# Reading the interface between a minibinder and a ferredoxin

The target is the ferredoxin subunit of phenylpropionate dioxygenase from Cutibacterium: MPVVTSFSALEEDSPQEFEVDGTEIVLVRTEGEVHAIGAICTHAQVPMADGDVEDCGLECYMHGSIFDLRTGKPRNLPATEPLPVYPVTIDGGDVLVDVANPITKES

The starting design is an 81-residue helical minibinder: SIPYQGMSDEELDRYFEPEFIRLAAELKRLGFSFREAFLAWKKLIKKFIARNLPKRSKRERQEIARRFRAIFRAILHRLFP

Predicted complex (target, then binder):
Amino acid sequence: MPVVTSFSALEEDSPQEFEVDGTEIVLVRTEGEVHAIGAICTHAQVPMADGDVEDCGLECYMHGSIFDLRTGKPRNLPATEPLPVYPVTIDGGDVLVDVANPITKES
Amino acid sequence: SIPYQGMSDEELDRYFEPEFIRLAAELKRLGFSFREAFLAWKKLIKKFIARNLPKRSKRERQEIARRFRAIFRAILHRLFP
């Protein structure tokens, strides 16, 4: 489970793109938590890092679908397919992400 | 001299929609992509809200920004098929 960045390097409600073991992800720090999701909107195939954080969700800029940061599920159309969500651990100010074991496998 | 701080949310939306239309059309003529136009506009709106709506709460400013994004996205989809 590699260290991706420091918690202090993440700005509140500012999505940032990272590559972890060949997987492109977006990290979002919001409301004291850090979430890791797939980097590309499942509907429009555009970068999620260009979106906006709202209520523990990330809004795609193209059509405004909001993906829940905990489950990856879209809250509204036109997106219908979830983004993968990856386990995040905060250890000593380091942000670690497990891209091999996405949380949202069943849903 | 425009008193933005005193406008209701509905007044802000009505005032800015034509301005957003003009801006989107200009950005398209300058060769901006949808993504480039949206990101450029978003920077301008963040500065506008910070400068002109300082007495609104953080939540109120976020709601204004959200509605403005929805308006501008709709405009861009009409201009950038």

The target site combines an acidic patch (Asp50 in a helix, and Asp52, Glu54 and Glu59 in strands) with a loop carrying Tyr61, Met62 and His63. The binder meets it with helices 2 and 3. All structures here are modeled, and every effect on binding is an estimate that no experiment has tested.

Each round alters the current lead, initially the starting design, and is judged against it. Changes always refer to binder residues.

## The acidic patch

In round 1, what happens with Arg35→Gln/Lys42→Phe?

The pair is predicted to be very harmful. In helix 2, Arg35 forms a salt bridge with the target's Asp50 and rests against Tyr61, while Lys42 pairs with Asp52 and hydrogen-bonds to the Asp50 backbone. The variant cannot be placed reliably on the target. Losing positive charge opposite these acids is a likely cause, though the two changes cannot be separated.

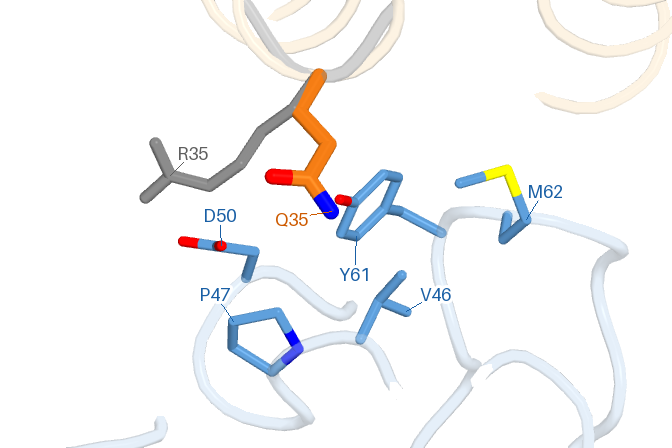
Arg35→Gln is laid onto the earlier design's pose near target Asp50, Tyr61 and Met62, with the old side chain gray, the new one orange and target residues blue. Dashes in these pictures mark polar contacts in a single prediction; only those that persist from model to model count as bonds in the text.

How does Arg66→His, in helix 3, fare in round 2?

It is predicted to be helpful, and the variant becomes the current lead. Arg66 makes a salt bridge with the target's Glu54, whereas His66 lies against Glu54 and hydrogen-bonds to both it and Glu59. The compact ring may fit between these carboxylates better than a long, flexible arginine does.

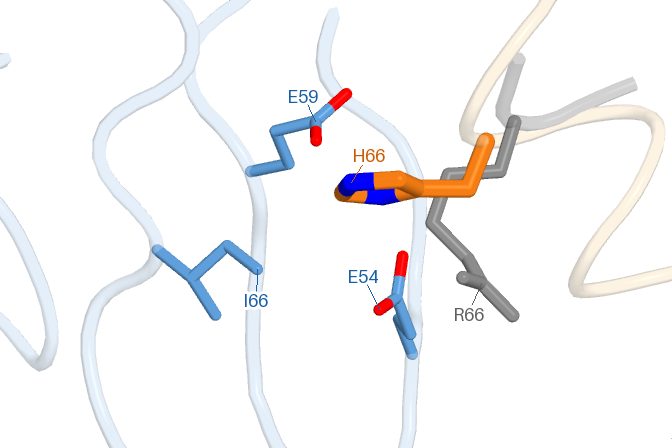
Arg66→His is shown with target Glu54, Glu59 and Ile66.

What does round 3 bring with Arg69→Asn/His77→Thr?

The prediction is strongly harmful. In the current lead, Arg69 forms salt bridges with the target's Asp52, Glu54 and Glu59. Farther along helix 3, His77 sits against target Met62 and His63 and hydrogen-bonds to the Met62 backbone. No dependable complex emerges with the shorter, neutral replacements, and either or both could be responsible.

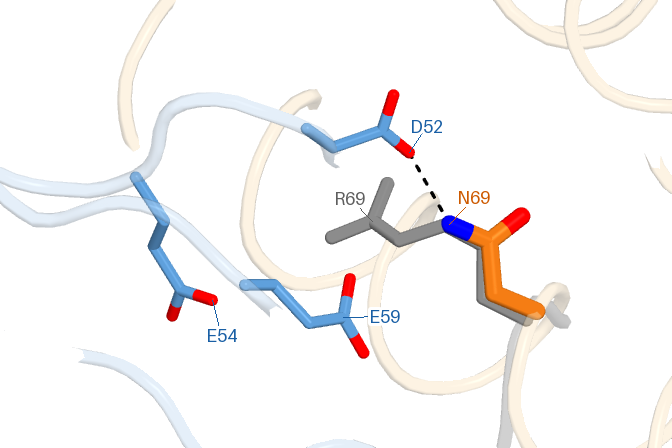
Arg69→Asn appears beside target Asp52, Glu54 and Glu59.

## The loop around Tyr61 and Met62

What is the effect of His77→Arg in round 4?

This change is predicted to be very harmful. Arg77 touches and hydrogen-bonds to the target's His63, but gives up both the packing on Met62 and the bond to its backbone. This suggests that a close fit to the loop matters more here than added positive charge.

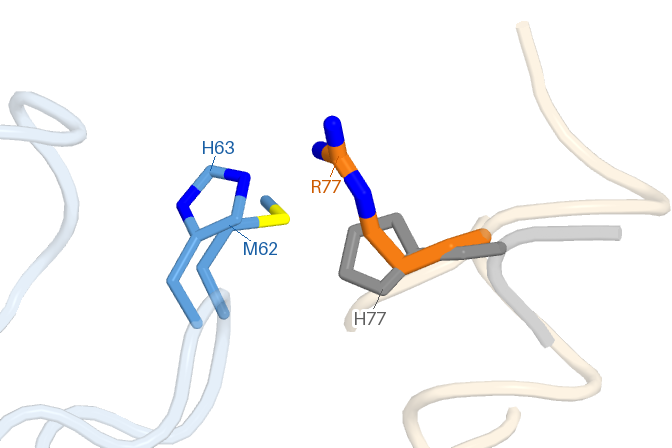
His77→Arg is drawn with target Met62 and His63.

Round 5 tries Phe38→Trp/His77→Leu: what follows?

Together they are predicted to be harmful. Trp38, in helix 2, leans on the target's Tyr61 just as Phe38 does. Leu77 keeps contact with His63 but loses Met62, and its side chain cannot hydrogen-bond. The binder's His66 also loses its bond to Glu59. The loss at Met62 echoes round 4, although tryptophan may contribute too.

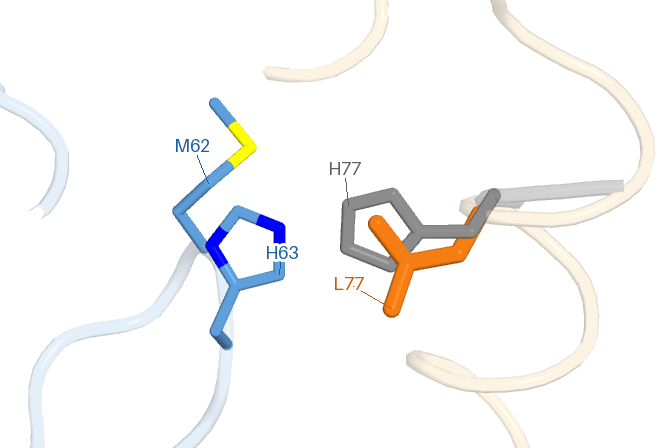
His77→Leu is shown next to target Met62 and His63.

## Helices 1 and 2 of the binder

Where does Ala40→Val/Lys42→Arg leave the design in round 6?

The combination is predicted to be helpful and is carried forward. Neither residue at position 40 makes lasting contact with the target. Arg42 repeats what lysine does, packing against Asp52, forming a salt bridge with it and bonding to the Asp50 backbone. The contacts therefore do not explain the gain. Arginine's broader charged group may hold them better, or valine may improve the binder's own packing.

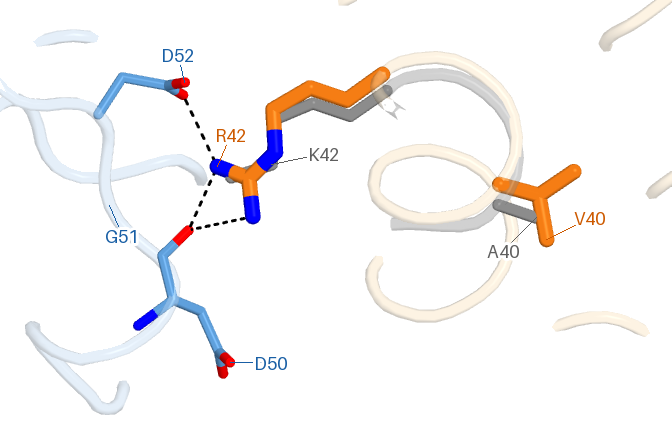
Lys42→Arg and Ala40→Val are shown with target Asp50, Gly51 and Asp52.

And what of Glu19→Ile/Leu27→Phe in round 7?

These changes are predicted to be helpful, giving a new current lead. Both lie in helix 1, and neither position steadily touches the target before or after. The added hydrophobic character might steady the helical bundle, but the interface offers no explanation, and neither change can be credited alone.

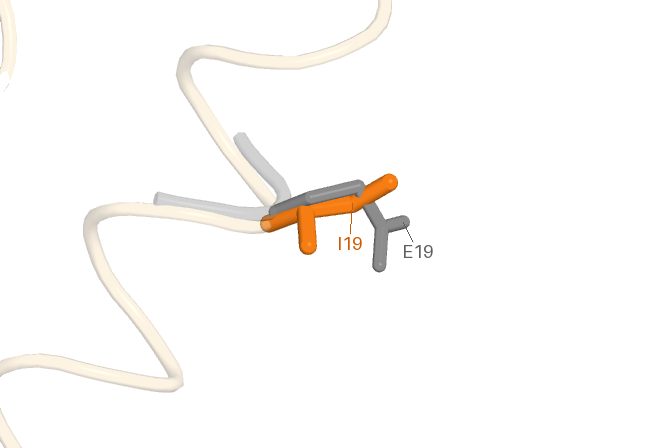
Glu19→Ile is shown with no target residue close enough to draw.

## Around Asp52 and Asp50

How does the design respond to Arg42→Gln/His66→Arg in round 8?

The effect is predicted to be severely harmful. Gln42 hydrogen-bonds to the target's Asp52, but lacks arginine's salt bridge and its bond to the Asp50 backbone. Arg66 only grazes Glu54 and Glu59, to which histidine is hydrogen-bonded. Both helices appear to loosen their hold on the acidic patch.

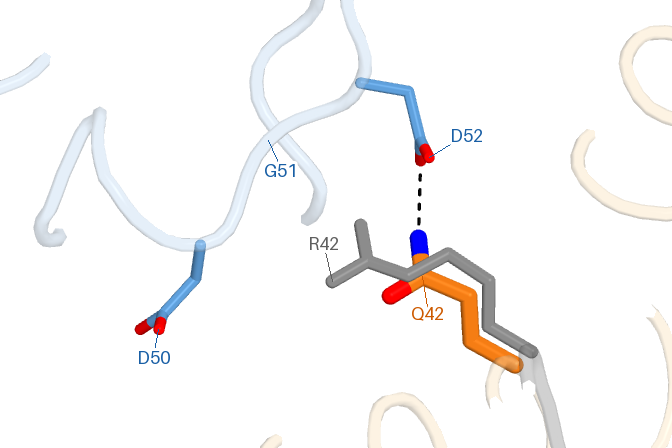
Arg42→Gln is drawn beside target Asp50, Gly51 and Asp52.

What comes of Phe34→Leu/Arg69→Phe in round 9?

This pairing is predicted to be very harmful. Leu34, in helix 2, retains the target's Tyr61 but misses Met62, which phenylalanine also covers. Phe69 scarcely reaches Asp52 and Glu59, and an uncharged ring cannot replace arginine's salt bridges.

Elsewhere, the binder's Arg42 loses its salt bridge to Asp52 and His66 its bond to Glu59. Binder Gln62 gains packing and a hydrogen bond with Glu54, evidently too little to compensate.

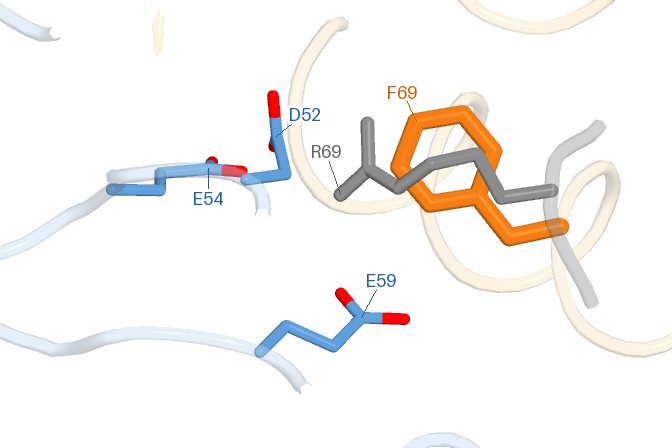
Arg69→Phe is shown with target Asp52, Glu54 and Glu59.

In round 10, what does Arg35→Phe do?

On its own, it is predicted to be highly harmful. Phe35 lies against the target's Asp50 and Tyr61, but the salt bridge to Asp50 is gone, and the binder's Leu39 loses touch with that residue too. Arginine probably suits this spot because its chain can rest on the tyrosine while its tip pairs with the acid.

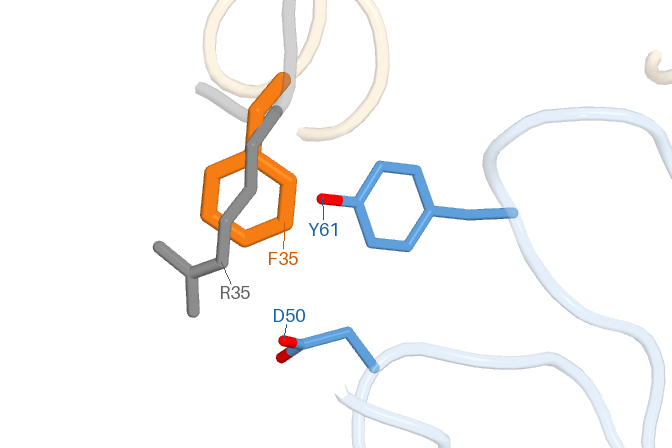
Arg35→Phe appears with target Asp50 and Tyr61.

How does Leu39→Phe, a turn along helix 2, fare in round 11?

The change is predicted to be harmful. Leu39 packs against the target's Asp50, and Phe39 keeps that contact while adding Tyr61, so the contacts alone do not account for the decline. The larger ring may crowd a space already bordered by the binder's Arg35 and Phe38.

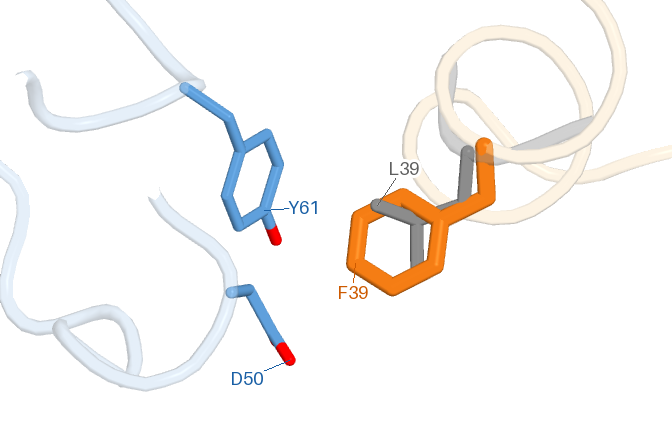
Leu39→Phe is drawn near target Asp50 and Tyr61.

## The acidic strands and the adjoining loop

What happens in round 12 with Arg42→Lys/His66→Arg?

Restoring these starting residues is predicted to be harmful. Lys42 preserves arginine's contacts with the target's Asp50 and Asp52, but Arg66 merely brushes Glu54 and lacks histidine's hydrogen bonds, consistent with round 2.

This variant differs from that of round 8 only in having lysine instead of glutamine at position 42. Its smaller setback suggests that positive charge there is valuable.

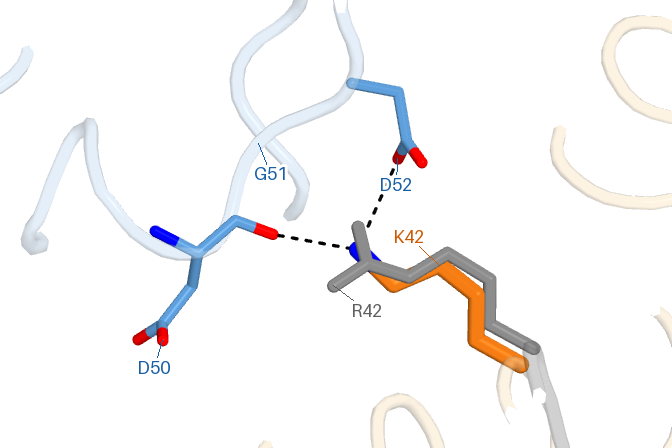
Arg42→Lys is shown with target Asp50, Gly51 and Asp52.

What is the outcome of Arg73→Ala in round 13?

It is predicted to be very harmful. From helix 3, Arg73 forms a salt bridge with the target's Glu59, hydrogen-bonds to the Tyr61 backbone and lies along the loop from Tyr61 to Gly64. With alanine, the modeled binder finds no convincing position. A methyl group presumably cannot replace a side chain that links the acidic patch to the loop.

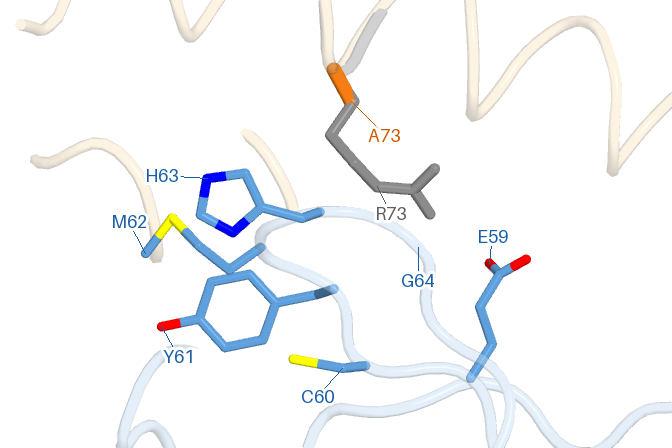
Arg73→Ala is laid onto the earlier design's pose beside target Glu59 through Gly64.

Round 14 introduces Phe38→Met/His66→Gln: with what result?

The two together are predicted to be strongly harmful. Met38 still touches the target's Tyr61, though without an aromatic ring. Gln66 rests on Glu54 but makes neither of histidine's hydrogen bonds, despite being polar. A new salt bridge from binder Lys58 to target Glu31 does not rescue the design. The lost bonds and the lost ring could each play a part.

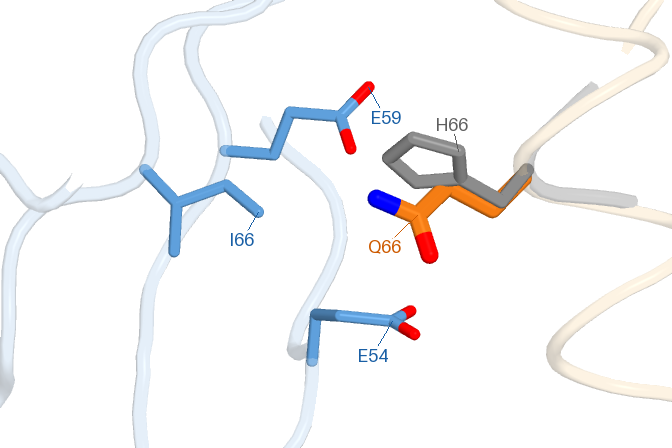
His66→Gln appears with target Glu54, Glu59 and Ile66.

What does Arg69→Glu do in round 15?

Reversing this charge is predicted to be severely harmful. Arginine pairs with the target's Asp52, Glu54 and Glu59, whereas glutamate would be expected to repel them, and the variant yields no trustworthy complex. This isolated change supports the idea that losing Arg69 also contributes in rounds 3 and 9.

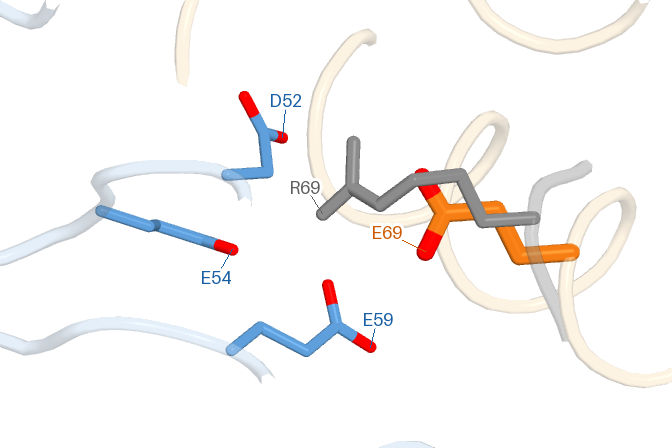
Arg69→Glu is drawn with target Asp52, Glu54 and Glu59.

How does Arg73→Met fare in round 16?

It is predicted to be very harmful, leaving the binding arrangement uncertain. Methionine offers much of arginine's length, but can neither form the salt bridge to the target's Glu59 nor donate a hydrogen bond to the Tyr61 backbone. Taken with alanine, this suggests that the position needs arginine's charged tip as well as its reach.

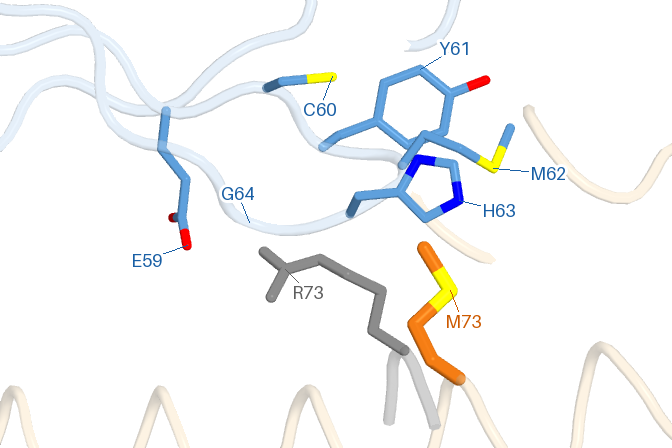
Arg73→Met is shown beside target Glu59 through Gly64.

## The whole interface

The best design overall comes from round 7 and carries Glu19→Ile/Leu27→Phe/Ala40→Val/Lys42→Arg/Arg66→His. It is predicted to bind far better than the starting design, with a confidently modeled interface that also includes a salt bridge from binder Lys46 to target Asp52.

Its sequence is: SIPYQGMSDEELDRYFEPIFIRLAAEFKRLGFSFREAFLVWRKLIKKFIARNLPKRSKRERQEIAHRFRAIFRAILHRLFP

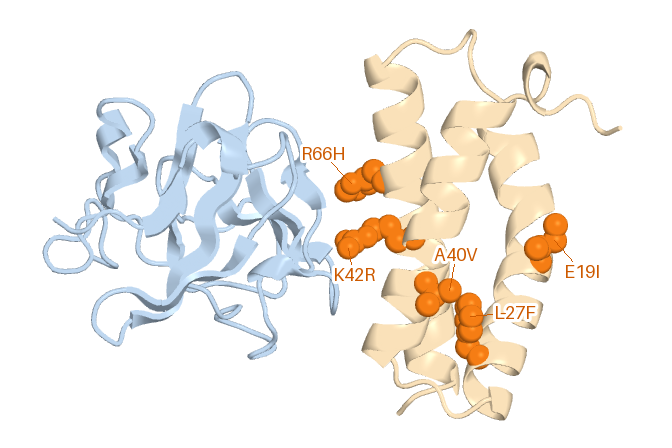
The final complex shows the target in pale blue, the binder in pale orange and side chains that differ from the start as orange spheres.

The predictions favor a binder that meets this target's acids with well-placed positive charges: Arg35 at Asp50, arginine or lysine at position 42 against Asp52, Arg69 among Asp52, Glu54 and Glu59, and Arg73 between Glu59 and the loop. At positions 66 and 77 they favor histidine over arginine, apparently for its hydrogen bonds to Glu54 and Glu59 and to the Met62 backbone, respectively.

Hydrophobic packing completes the interface, with binder Phe34 and Phe38 against the target's Tyr61 and Leu39 against Asp50. The phenylalanines are replaced only alongside other changes, so the case for them is less certain. The predictions argue against neutral or acidic replacements for the interface arginines, a bulky ring at position 39, and changes that give up contact with the target's Met62.